# Reworking a minibinder against a Fictibacillus tyrosine kinase

The target is a non-specific protein-tyrosine kinase from Fictibacillus, shown here as a stretch that may be a single domain.

Target sequence: MFKVSDSFNKGVLLAGPSAESFRMMYANLQRKLEMNGNLLMLTSPSDQLDHSLLTAKLAVCFAEQGKNTLLVDANIRNPFLHQLMGIHNTKGLSDVLTKEQSTKLYARVADLDHLSLLPAGPSVPNLTEVWSSERLKKWTEELRSNYDVVIFDAPPLLKVSDPQLLADYCDGVLLVIKEKQTKREQLYAAKKLLQQAENDILGVIYQT

Starting binder, 79 residues: SKKFLLIGNIFAEFEGDKAIITNKNGQKIELDSKASKEAQEKFQKALKLLKKGDEESLKEAEKIFKELKKEFEEAFKKQ

In silico complex, binder last:
Amino acid sequence: MFKVSDSFNKGVLLAGPSAESFRMMYANLQRKLEMNGNLLMLTSPSDQLDHSLLTAKLAVCFAEQGKNTLLVDANIRNPFLHQLMGIHNTKGLSDVLTKEQSTKLYARVADLDHLSLLPAGPSVPNLTEVWSSERLKKWTEELRSNYDVVIFDAPPLLKVSDPQLLADYCDGVLLVIKEKQTKREQLYAAKKLLQQAENDILGVIYQT
Amino acid sequence: SKKFLLIGNIFAEFEGDKAIITNKNGQKIELDSKASKEAQEKFQKALKLLKKGDEESLKEAEKIFKELKKEFEEAFKKQ
Repeated sequence: MFKVSDSFNKGVLLAGPSAESFRMMYANLQRKLEMNGNLLMLTSPSDQLDHSLLTAKLAVCFAEQGKNTLLVDANIRNPFLHQLMGIHNTKGLSDVLTKEQSTKLYARVADLDHLSLLPAGPSVPNLTEVWSSERLKKWTEELRSNYDVVIFDAPPLLKVSDPQLLADYCDGVLLVIKEKQTKREQLYAAKKLLQQAENDILGVIYQT
Repeated sequence: SKKFLLIGNIFAEFEGDKAIITNKNGQKIELDSKASKEAQEKFQKALKLLKKGDEESLKEAEKIFKELKKEFEEAFKKQ
């Protein structure tokens, strides 16, 4: 069990929309996930820390409502959630994928009830081979069985293709967009994810 | 189908031909039939533009989101 850091509490409190608007979004998502499955991915077109804070805030909301919640740092190339949560990134998702071991061996239980974090884990040299359809299928079925909701903090697709395979196994995608992001390369990454995953976009969070 | 848009501090739900918006104070209004249809069409167009992804499409999507935000804010002012 780990204690959630003070920087996490301040960052999550200040992240994103007002408390009321966020509560409405949470209620909408809860209904959809109960109907369609329990694997949700958040992504954005850029390397914005705001999107990761928003992902963490959403996971906290599910956990506070009594849902057994796994927050997953899928940004193995630029891990962040472990810093936000005040823990080490010495093992995590990269170990689950490379060693084909149970997620419970690497997930870290928070002192906040019902919340666990799977950190990204250490960098690995051949990540593309690790993201195989057979491994993802087995792994995501494990996740569905062990948690009420799983929320993936996914990187922009411009830099990696690996989260595209993961998105195919998710039950919905939230797209986080920040106003005045007009750089083509950043938004192009979000496009590739959505076109290739064929997942339905559940909603858009447009940050002003 | 039942997609949402969270923009600024306004939460918009699109269900059928209806658009229901909620502001930061919890005030909830249902846009009239014409405004609901127009808002849903704008949102769907913006989603298609995001999926298309070229620079001009993305700038147009941003313009549409700004238009929606302004329309939602004005709808609350008329209350």

Every structure and every binding outcome below is computed, and none has been measured in a laboratory.

## 1. Lys2Ser, Phe11Val and Gln40Ala

Does the Lys2Ser, Phe11Val, Gln40Ala variant hold on to the target more tightly than the starting design? Seemingly yes: the model predicts a plain improvement, so all three substitutions carry forward into the template, the best design so far. Phe11, on the binder's second strand, lies against the target's Met24, Met25 and Asn28. Val11 is smaller and sits against Ser21 and Met24 instead. At the loop position 2, a backbone hydrogen bond to the target's Lys32 gives way to one from the serine side chain. Residue 40 has no steady contact either way. Perhaps a compact side chain suits position 11 better, but the three changes are not separated.

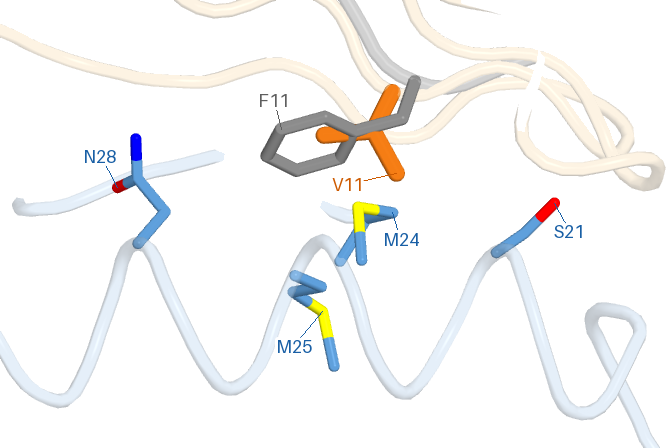
Phe11Val near target residues Ser21, Met24, Met25 and Asn28, with the old side chain gray, the new one orange and the target blue. In every panel, a dashed line is a polar contact in that particular model; the discussion ignores those that don't recur across predictions.

## 2. Glu55Gln and Phe65Ile

How does combining Glu55Gln with Phe65Ile change affinity for the target? It probably lowers it, and by a large margin, so the template stays as it is. Both residues are on the binder's second helix. Glu55 forms a salt bridge with the target's Arg184; Gln55 has only a faint contact with Thr182. Ile65 still rests against the target's Tyr206, as Phe65 does. A likely reason is that neutral glutamine cannot replace the charge pairing, though the loss of the aromatic ring at 65 may matter too.

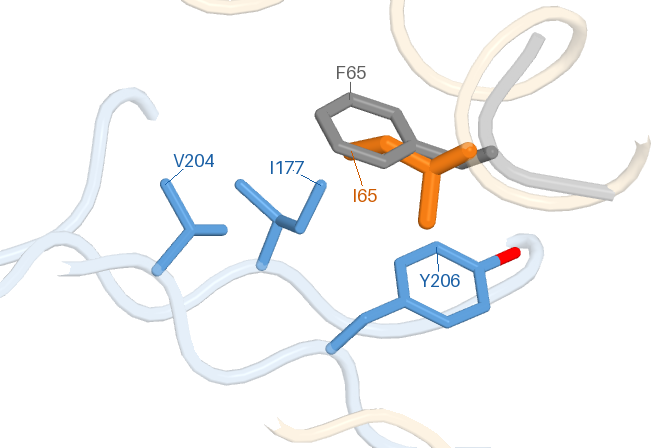
Phe65Ile with target residues Ile177, Val204 and Tyr206.

## 3. Ile7Asp and Glu13Ala

I'm planning to introduce Ile7Asp and Glu13Ala. What happens to binding? Predicted binding decreases sharply, and neither substitution is kept. In the template, Ile7 on the first strand lies against the target's Tyr206. Glu13 on the second strand hydrogen-bonds to the target's Asn28 and forms a salt bridge with Arg31. In the variant, the model cannot place either new side chain reliably, so the new contacts are unknown. The chemistry suggests a cost at both sites: a charge replaces a greasy side chain at 7, and alanine cannot pair with Arg31.

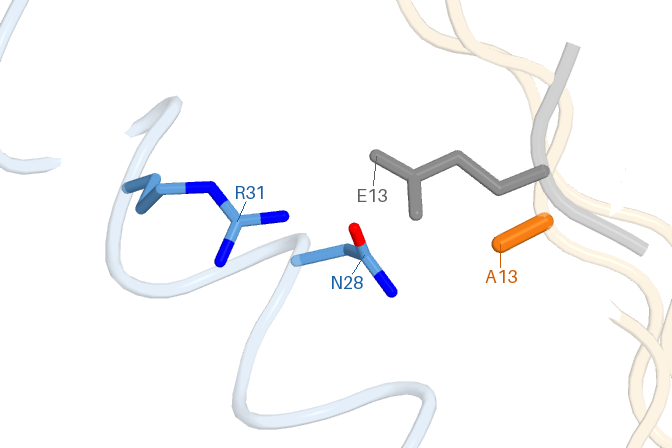
Glu13Ala with target residues Asn28 and Arg31.

## 4. Gly26Asn and Leu47Asn

Does the Gly26Asn, Leu47Asn variant hold on to the target more tightly? Seemingly not; its grip is predicted to loosen greatly, and the template is unchanged. Both original residues are peripheral: Gly26, on the fourth strand, lightly meets the target's Glu20, and Leu47, on the first helix, lightly meets Val204. The model gives no dependable position for either asparagine. Contacts this slight do not explain so large a drop, and the pair leaves open which substitution is responsible.

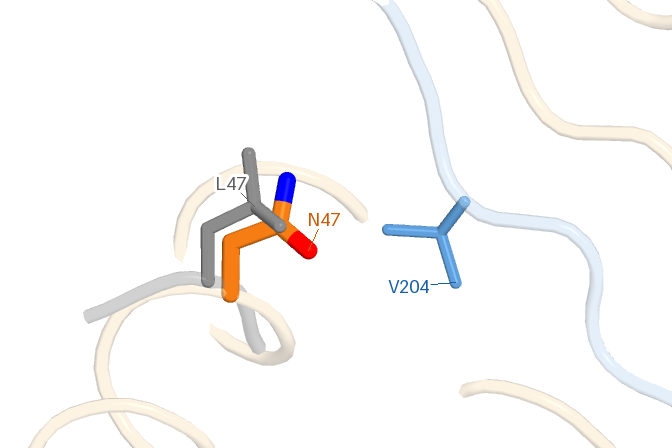
Leu47Asn with target residue Val204.

## 5. Ile7Val and Lys48Asp

How does the pair Ile7Val and Lys48Asp change affinity for the target? It probably raises it, by a plain step, and both substitutions join the template. Val7 keeps the contact with the target's Tyr206, as a slightly smaller greasy side chain can. On the first helix, Lys48 has no steady contact, while Asp48 sits near the target's Glu198, a like charge that would not be expected to help. Nearby, the binder's Lys3 gains contact with the target's Glu198 and Ile201. The contacts do not show which substitution brings the gain.

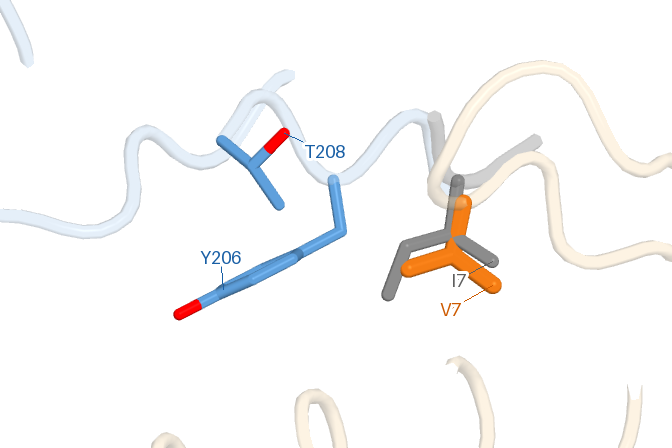
Ile7Val with target residues Tyr206 and Thr208.

## 6. Lys28Gly, Gly53Ser and Phe65Tyr

I'm planning to introduce Lys28Gly, Gly53Ser and Phe65Tyr. What happens to binding? Predicted binding decreases, plainly though not drastically, and the template stands. Tyr65 remains against the target's Tyr206. Lys28 gives up a faint contact with Met24, and Ser53, in the loop between the helices, touches its surroundings as lightly as Gly53 does. Elsewhere, Gln44 loses its hydrogen bond to the target's Glu198, and Lys3 loses its packing there. Those losses may contribute, but they cannot be traced to one substitution.

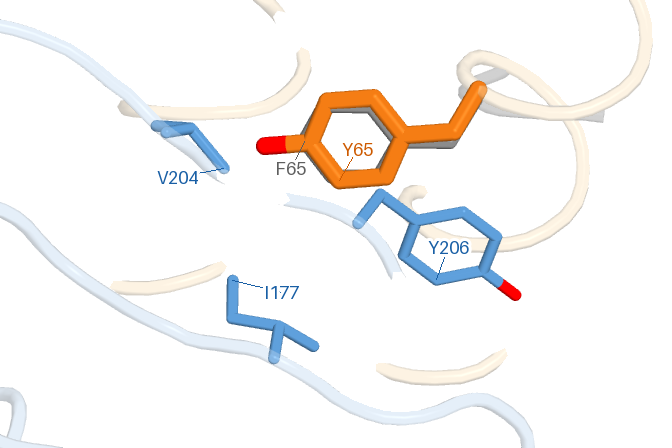
Phe65Tyr with target residues Ile177, Val204 and Tyr206.

## 7. Gln44Lys and Phe65Leu

Does the Gln44Lys, Phe65Leu variant hold on to the target more tightly? Seemingly not; the model expects a much looser grip, and neither substitution is adopted. On the first helix, Gln44 hydrogen-bonds to the target's Glu198, whereas Lys44 finds no steady partner despite its opposite charge. Leu65 keeps touching Tyr206. Leucine is greasy but lacks phenylalanine's flat ring, which may matter beside a tyrosine, although the lost hydrogen bond at 44 is an equally plausible cause.

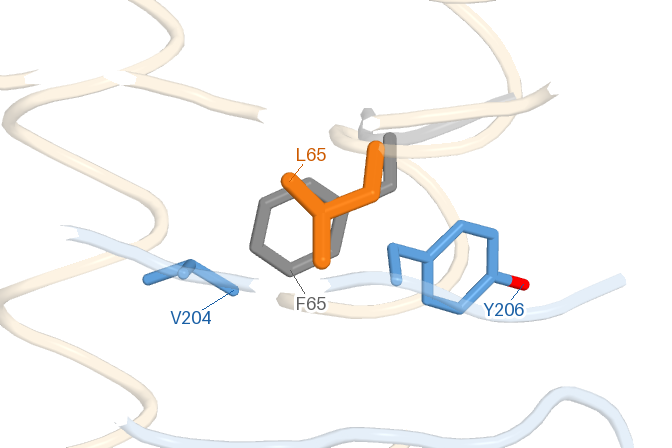
Phe65Leu with target residues Val204 and Tyr206.

## 8. Ser57Ala and Lys69Leu

How does the pair Ser57Ala and Lys69Leu change affinity for the target? It probably raises it, again by a plain step, and both substitutions enter the template. Both positions are on the second helix. Residue 57 has no steady contact before or after, and residue 69 only grazes the target's Thr208 in either form. Two neighbors on the same helix do gain contacts: Leu58 with Thr182 and Glu62 with Tyr206. The contacts at the changed positions themselves leave the improvement unexplained.

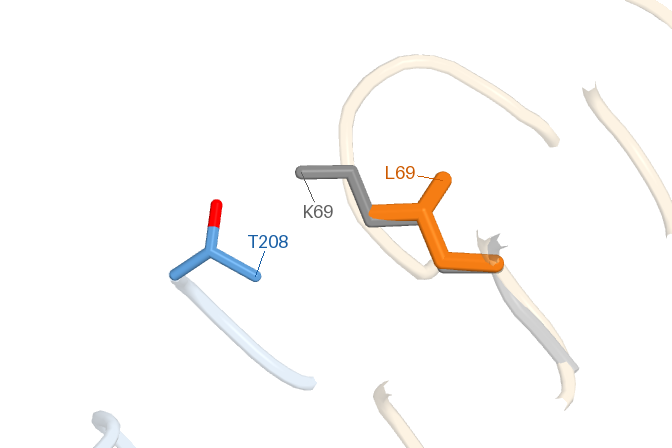
Lys69Leu with target residue Thr208.

## 9. Phe4Trp and Lys52Tyr

I'm planning to introduce Phe4Trp and Lys52Tyr. What happens to binding? Predicted binding decreases by a large margin, and the template is kept. Phe4, on the first strand, is surrounded by the target's Met25, Asn28, Leu29, Leu174, Leu202 and Gly203. Trp4 retains only Leu29, Leu202 and Gly203, along with the backbone hydrogen bonds to Leu202 and Val204. Tyr52, on the first helix, makes only light contacts. The larger tryptophan probably fits this pocket less well, though Lys52Tyr may share the blame.

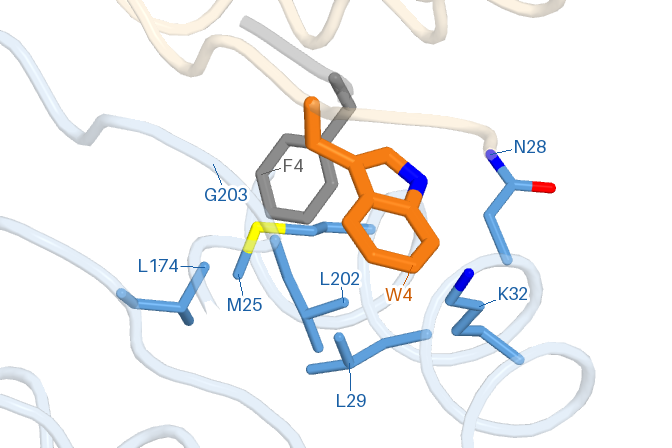
Phe4Trp with target residues Met25, Asn28, Leu29, Lys32, Leu174, Leu202 and Gly203.

## 10. Lys3Leu, Leu5Phe and Leu58Ile

Does the Lys3Leu, Leu5Phe, Leu58Ile variant hold on to the target more tightly? Seemingly not; its grip is predicted to weaken greatly, leaving the template in place. Lys3, in the loop before the first strand, hydrogen-bonds through its side chain to the backbone of the target's Glu198. Leu3 cannot, and keeps only Ile201 and Leu202. Phe5 retains Val204 and adds Tyr206, while Ile58 swaps Thr182 for Arg184 and Tyr188. The missing polar contact at 3 is a reasonable suspect, but three substitutions arrive together.

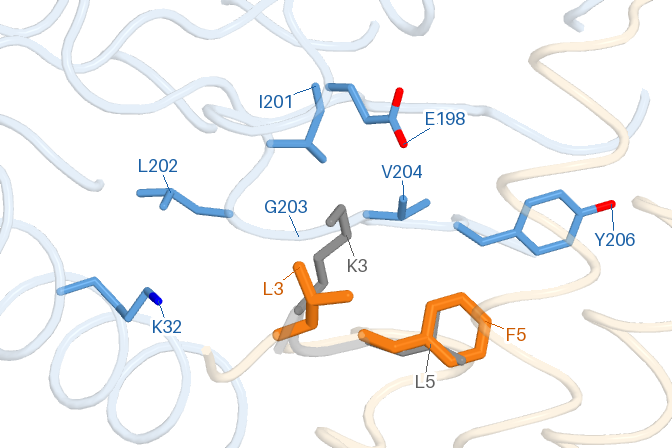
Lys3Leu and Leu5Phe with target residues Lys32, Glu198, Ile201, Leu202, Gly203, Val204 and Tyr206.

## 11. Lys3Leu and Gly8Asp

How does the pair Lys3Leu and Gly8Asp change affinity for the target? It probably lowers it, and by a lot, so neither is carried forward. Leu3 again loses the hydrogen bond to Glu198's backbone. Asp8, by contrast, gains several contacts at the end of the first strand, with the target's Tyr206, Gln207 and Thr208, where Gly8 has only faint ones. These additions do not rescue the variant in the model. Losing the lysine may outweigh them, but the contacts cannot settle it.

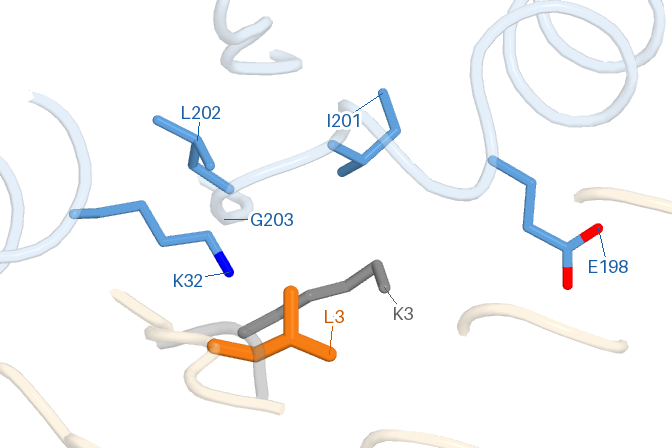
Lys3Leu with target residues Lys32, Glu198, Ile201, Leu202 and Gly203.

## 12. Lys24Leu and Glu55Asp

I'm planning to introduce Lys24Leu and Glu55Asp. What happens to binding? Predicted binding decreases sharply, and the template remains. Asp55 keeps the negative charge of Glu55 but is shorter, and it has only a slight contact with the target's Arg184 in place of a salt bridge. Leu24, in a loop, stays at the edge of the interface near Ser18, Glu20 and Ser21. The shorter reach at 55 is a plausible reason, with a contribution from Lys24Leu still possible.

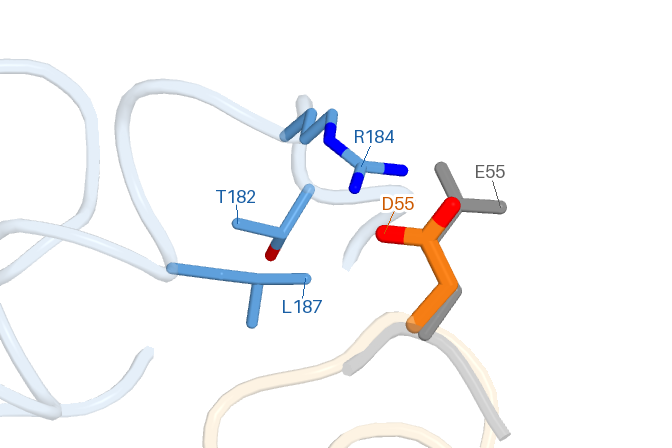
Glu55Asp with target residues Thr182, Arg184 and Leu187.

## 13. Lys24Gln, Lys52Glu and Gly53Val

Does the Lys24Gln, Lys52Glu, Gly53Val variant hold on to the target more tightly? Seemingly not; a much looser grip is predicted, and nothing is carried over. Val53 gains firmer contact with the target's Tyr188 and Lys191. Glu52 meets Lys191 as lightly as Lys52 does, and Gln24 stays peripheral. Meanwhile Gln44 loses its hydrogen bond to Glu198, and Lys3 loses its packing on Glu198 and Ile201. Those losses fit the result, yet do not reveal which substitution causes them.

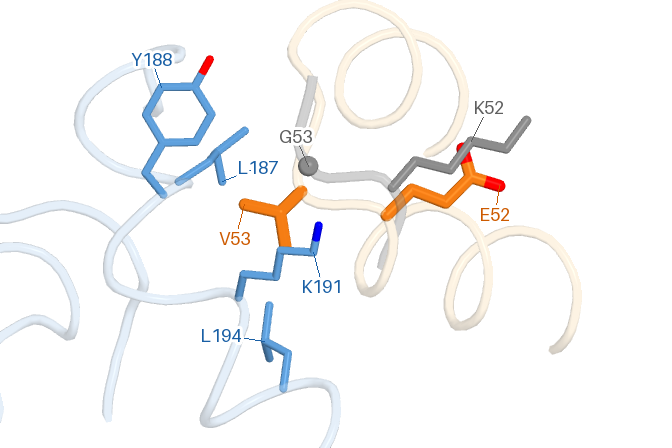
Gly53Val and Lys52Glu with target residues Leu187, Tyr188, Lys191 and Leu194.

## 14. Phe4Leu and Leu5Val

How does the pair Phe4Leu and Leu5Val change affinity for the target? It probably lowers it, again by a large margin, and the template is untouched. Leu4 keeps the backbone hydrogen bonds and its packing against the target's Met25, Asn28, Leu29 and Gly203, but loses its packing against Leu174 and Leu202. Val5 still meets Val204. The smaller leucine probably fills the greasy pocket less completely than phenylalanine, although the shorter side chain at 5 could also cost something.

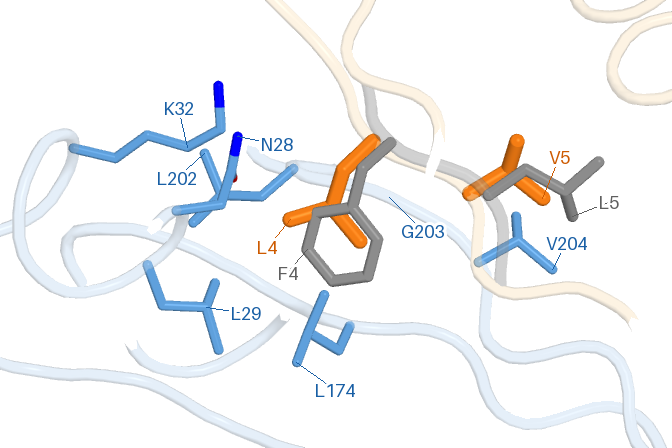
Phe4Leu and Leu5Val with target residues Asn28, Leu29, Lys32, Leu174, Leu202, Gly203 and Val204.

## 15. Phe65Leu and Lys66Arg

I'm planning to introduce Phe65Leu and Lys66Arg. What happens to binding? Predicted binding decreases greatly, and both substitutions are set aside. Phe65 touches the target's Val204 and Tyr206; Leu65 keeps only Tyr206. Next to it, Lys66 forms a salt bridge with the target's Glu179, while Arg66 makes only glancing contact there. Arginine has the same charge, so charge alone does not secure this pairing. Both positions lose contact, and the effects cannot be separated.

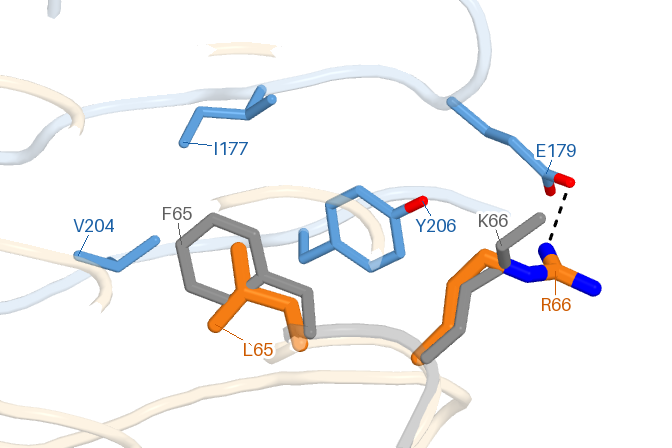
Phe65Leu and Lys66Arg with target residues Ile177, Glu179, Val204 and Tyr206.

## 16. Ile10Gln and Lys51Val

Does the Ile10Gln, Lys51Val variant hold on to the target more tightly? Seemingly not; the model has its grip loosening greatly, so the template stays. On the first helix, Lys51 lies along the target's Leu194 and forms a salt bridge with Glu198. Val51 keeps the greasy contact but, being uncharged, cannot make the salt bridge. On the second strand, Ile10 has only a faint contact with Ser21, which Gln10 lacks. The lost charge pairing is the likelier reason, though not an isolated one.

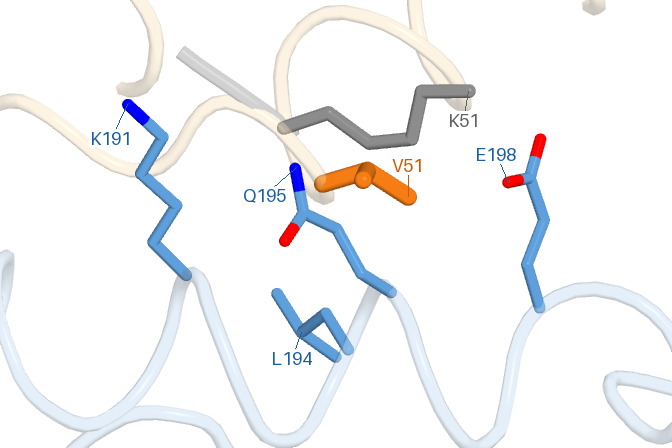
Lys51Val with target residues Lys191, Leu194, Gln195 and Glu198.

## 17. Lys3Met and Lys24Arg

How does the pair Lys3Met and Lys24Arg change affinity for the target? It probably lowers it by a wide margin, and neither is kept. Met3 touches only the target's Ile201, losing the hydrogen bond to Glu198's backbone and the packing on Glu198 and Leu202. Arg24 makes the same light contacts with Ser18 and Glu20 as Lys24. Methionine has length but no charge, which may be why it cannot stand in for lysine.

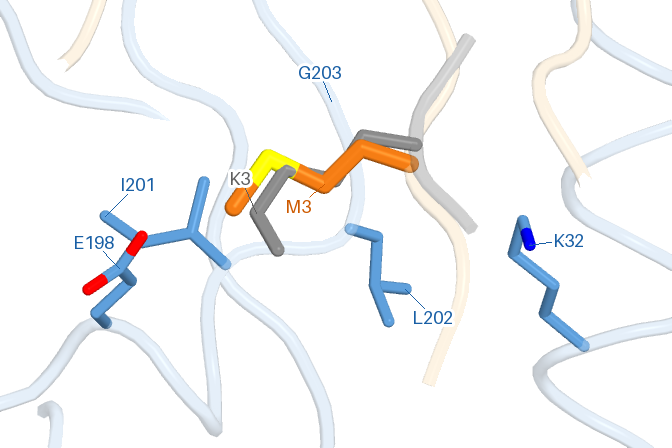
Lys3Met with target residues Lys32, Glu198, Ile201, Leu202 and Gly203.

## 18. Leu6Lys, Val11Ala and Lys24Glu

I'm planning to introduce Leu6Lys, Val11Ala and Lys24Glu. What happens to binding? Predicted binding decreases, plainly but not drastically, and the template holds. Leu6, on the first strand, sits among the target's Pro17, Met25 and Ile205. Lys6 keeps Ile205 and the backbone hydrogen bonds, but gives up Pro17 and Met25 for Ser21. Ala11 loses Met24, and Glu24 remains peripheral. A charged side chain probably suits the greasy surroundings of position 6 poorly, with the other two changes as possible contributors.

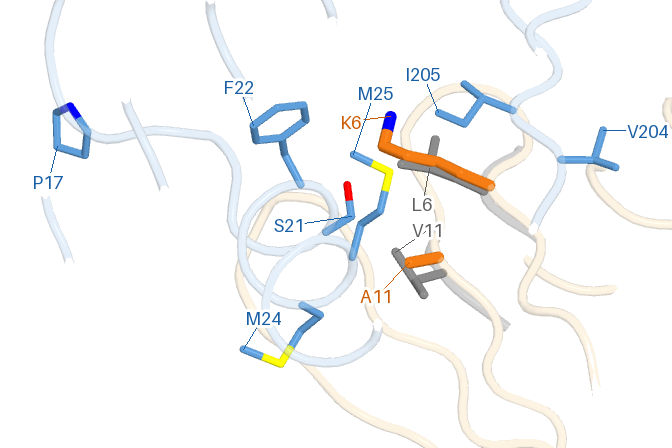
Leu6Lys and Val11Ala with target residues Pro17, Ser21, Phe22, Met24, Met25, Val204 and Ile205.

## The overall best design

The best design is the template set by the Ser57Ala and Lys69Leu variant. It carries Lys2Ser, Ile7Val, Phe11Val, Gln40Ala, Lys48Asp, Ser57Ala and Lys69Leu, and is predicted to bind far better than the start.

Final binder: SSKFLLVGNIVAEFEGDKAIITNKNGQKIELDSKASKEAAEKFQKALDLLKKGDEEALKEAEKIFKELLKEFEEAFKKQ

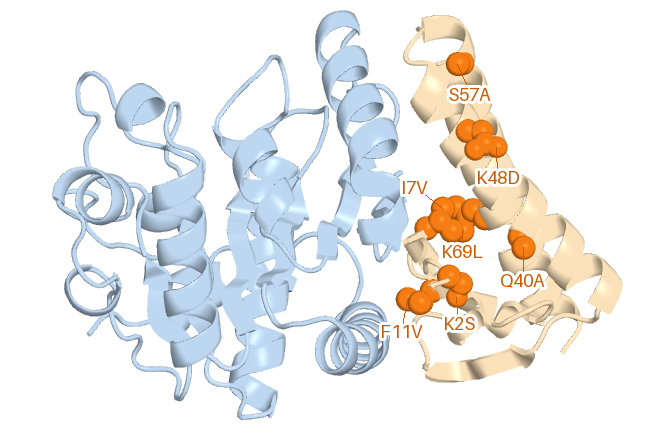
The whole final complex, with the target pale blue, the binder pale orange and the side chains that differ from the start as orange spheres.

## What this target wants from a binder

The predictions favor a greasy first strand: Phe4 in the pocket around Met25, Leu29, Leu174 and Leu202, then Leu5, Leu6 and a valine at 7. At position 4, both a larger and a smaller side chain appear in weaker variants. Position 11 appears to accept valine, while phenylalanine and alanine sit in weaker variants.

Around this strand, charge and reach seem to matter. The models favor lysine at 3, 51 and 66, and glutamate at 13 and 55, facing the target's Glu198, Glu179, Arg31 and Arg184. Gln44 adds a hydrogen bond to Glu198. Phe65 is worth keeping beside Tyr206: isoleucine, leucine and tyrosine all appear in weaker variants.

The predictions advise against charges within the greasy strand and uncharged stand-ins at the salt bridges. Nor do added contacts guarantee a better predicted outcome, as the variant with Gly8Asp suggests. Every variant here combines substitutions, so each lesson is a lead to test one change at a time.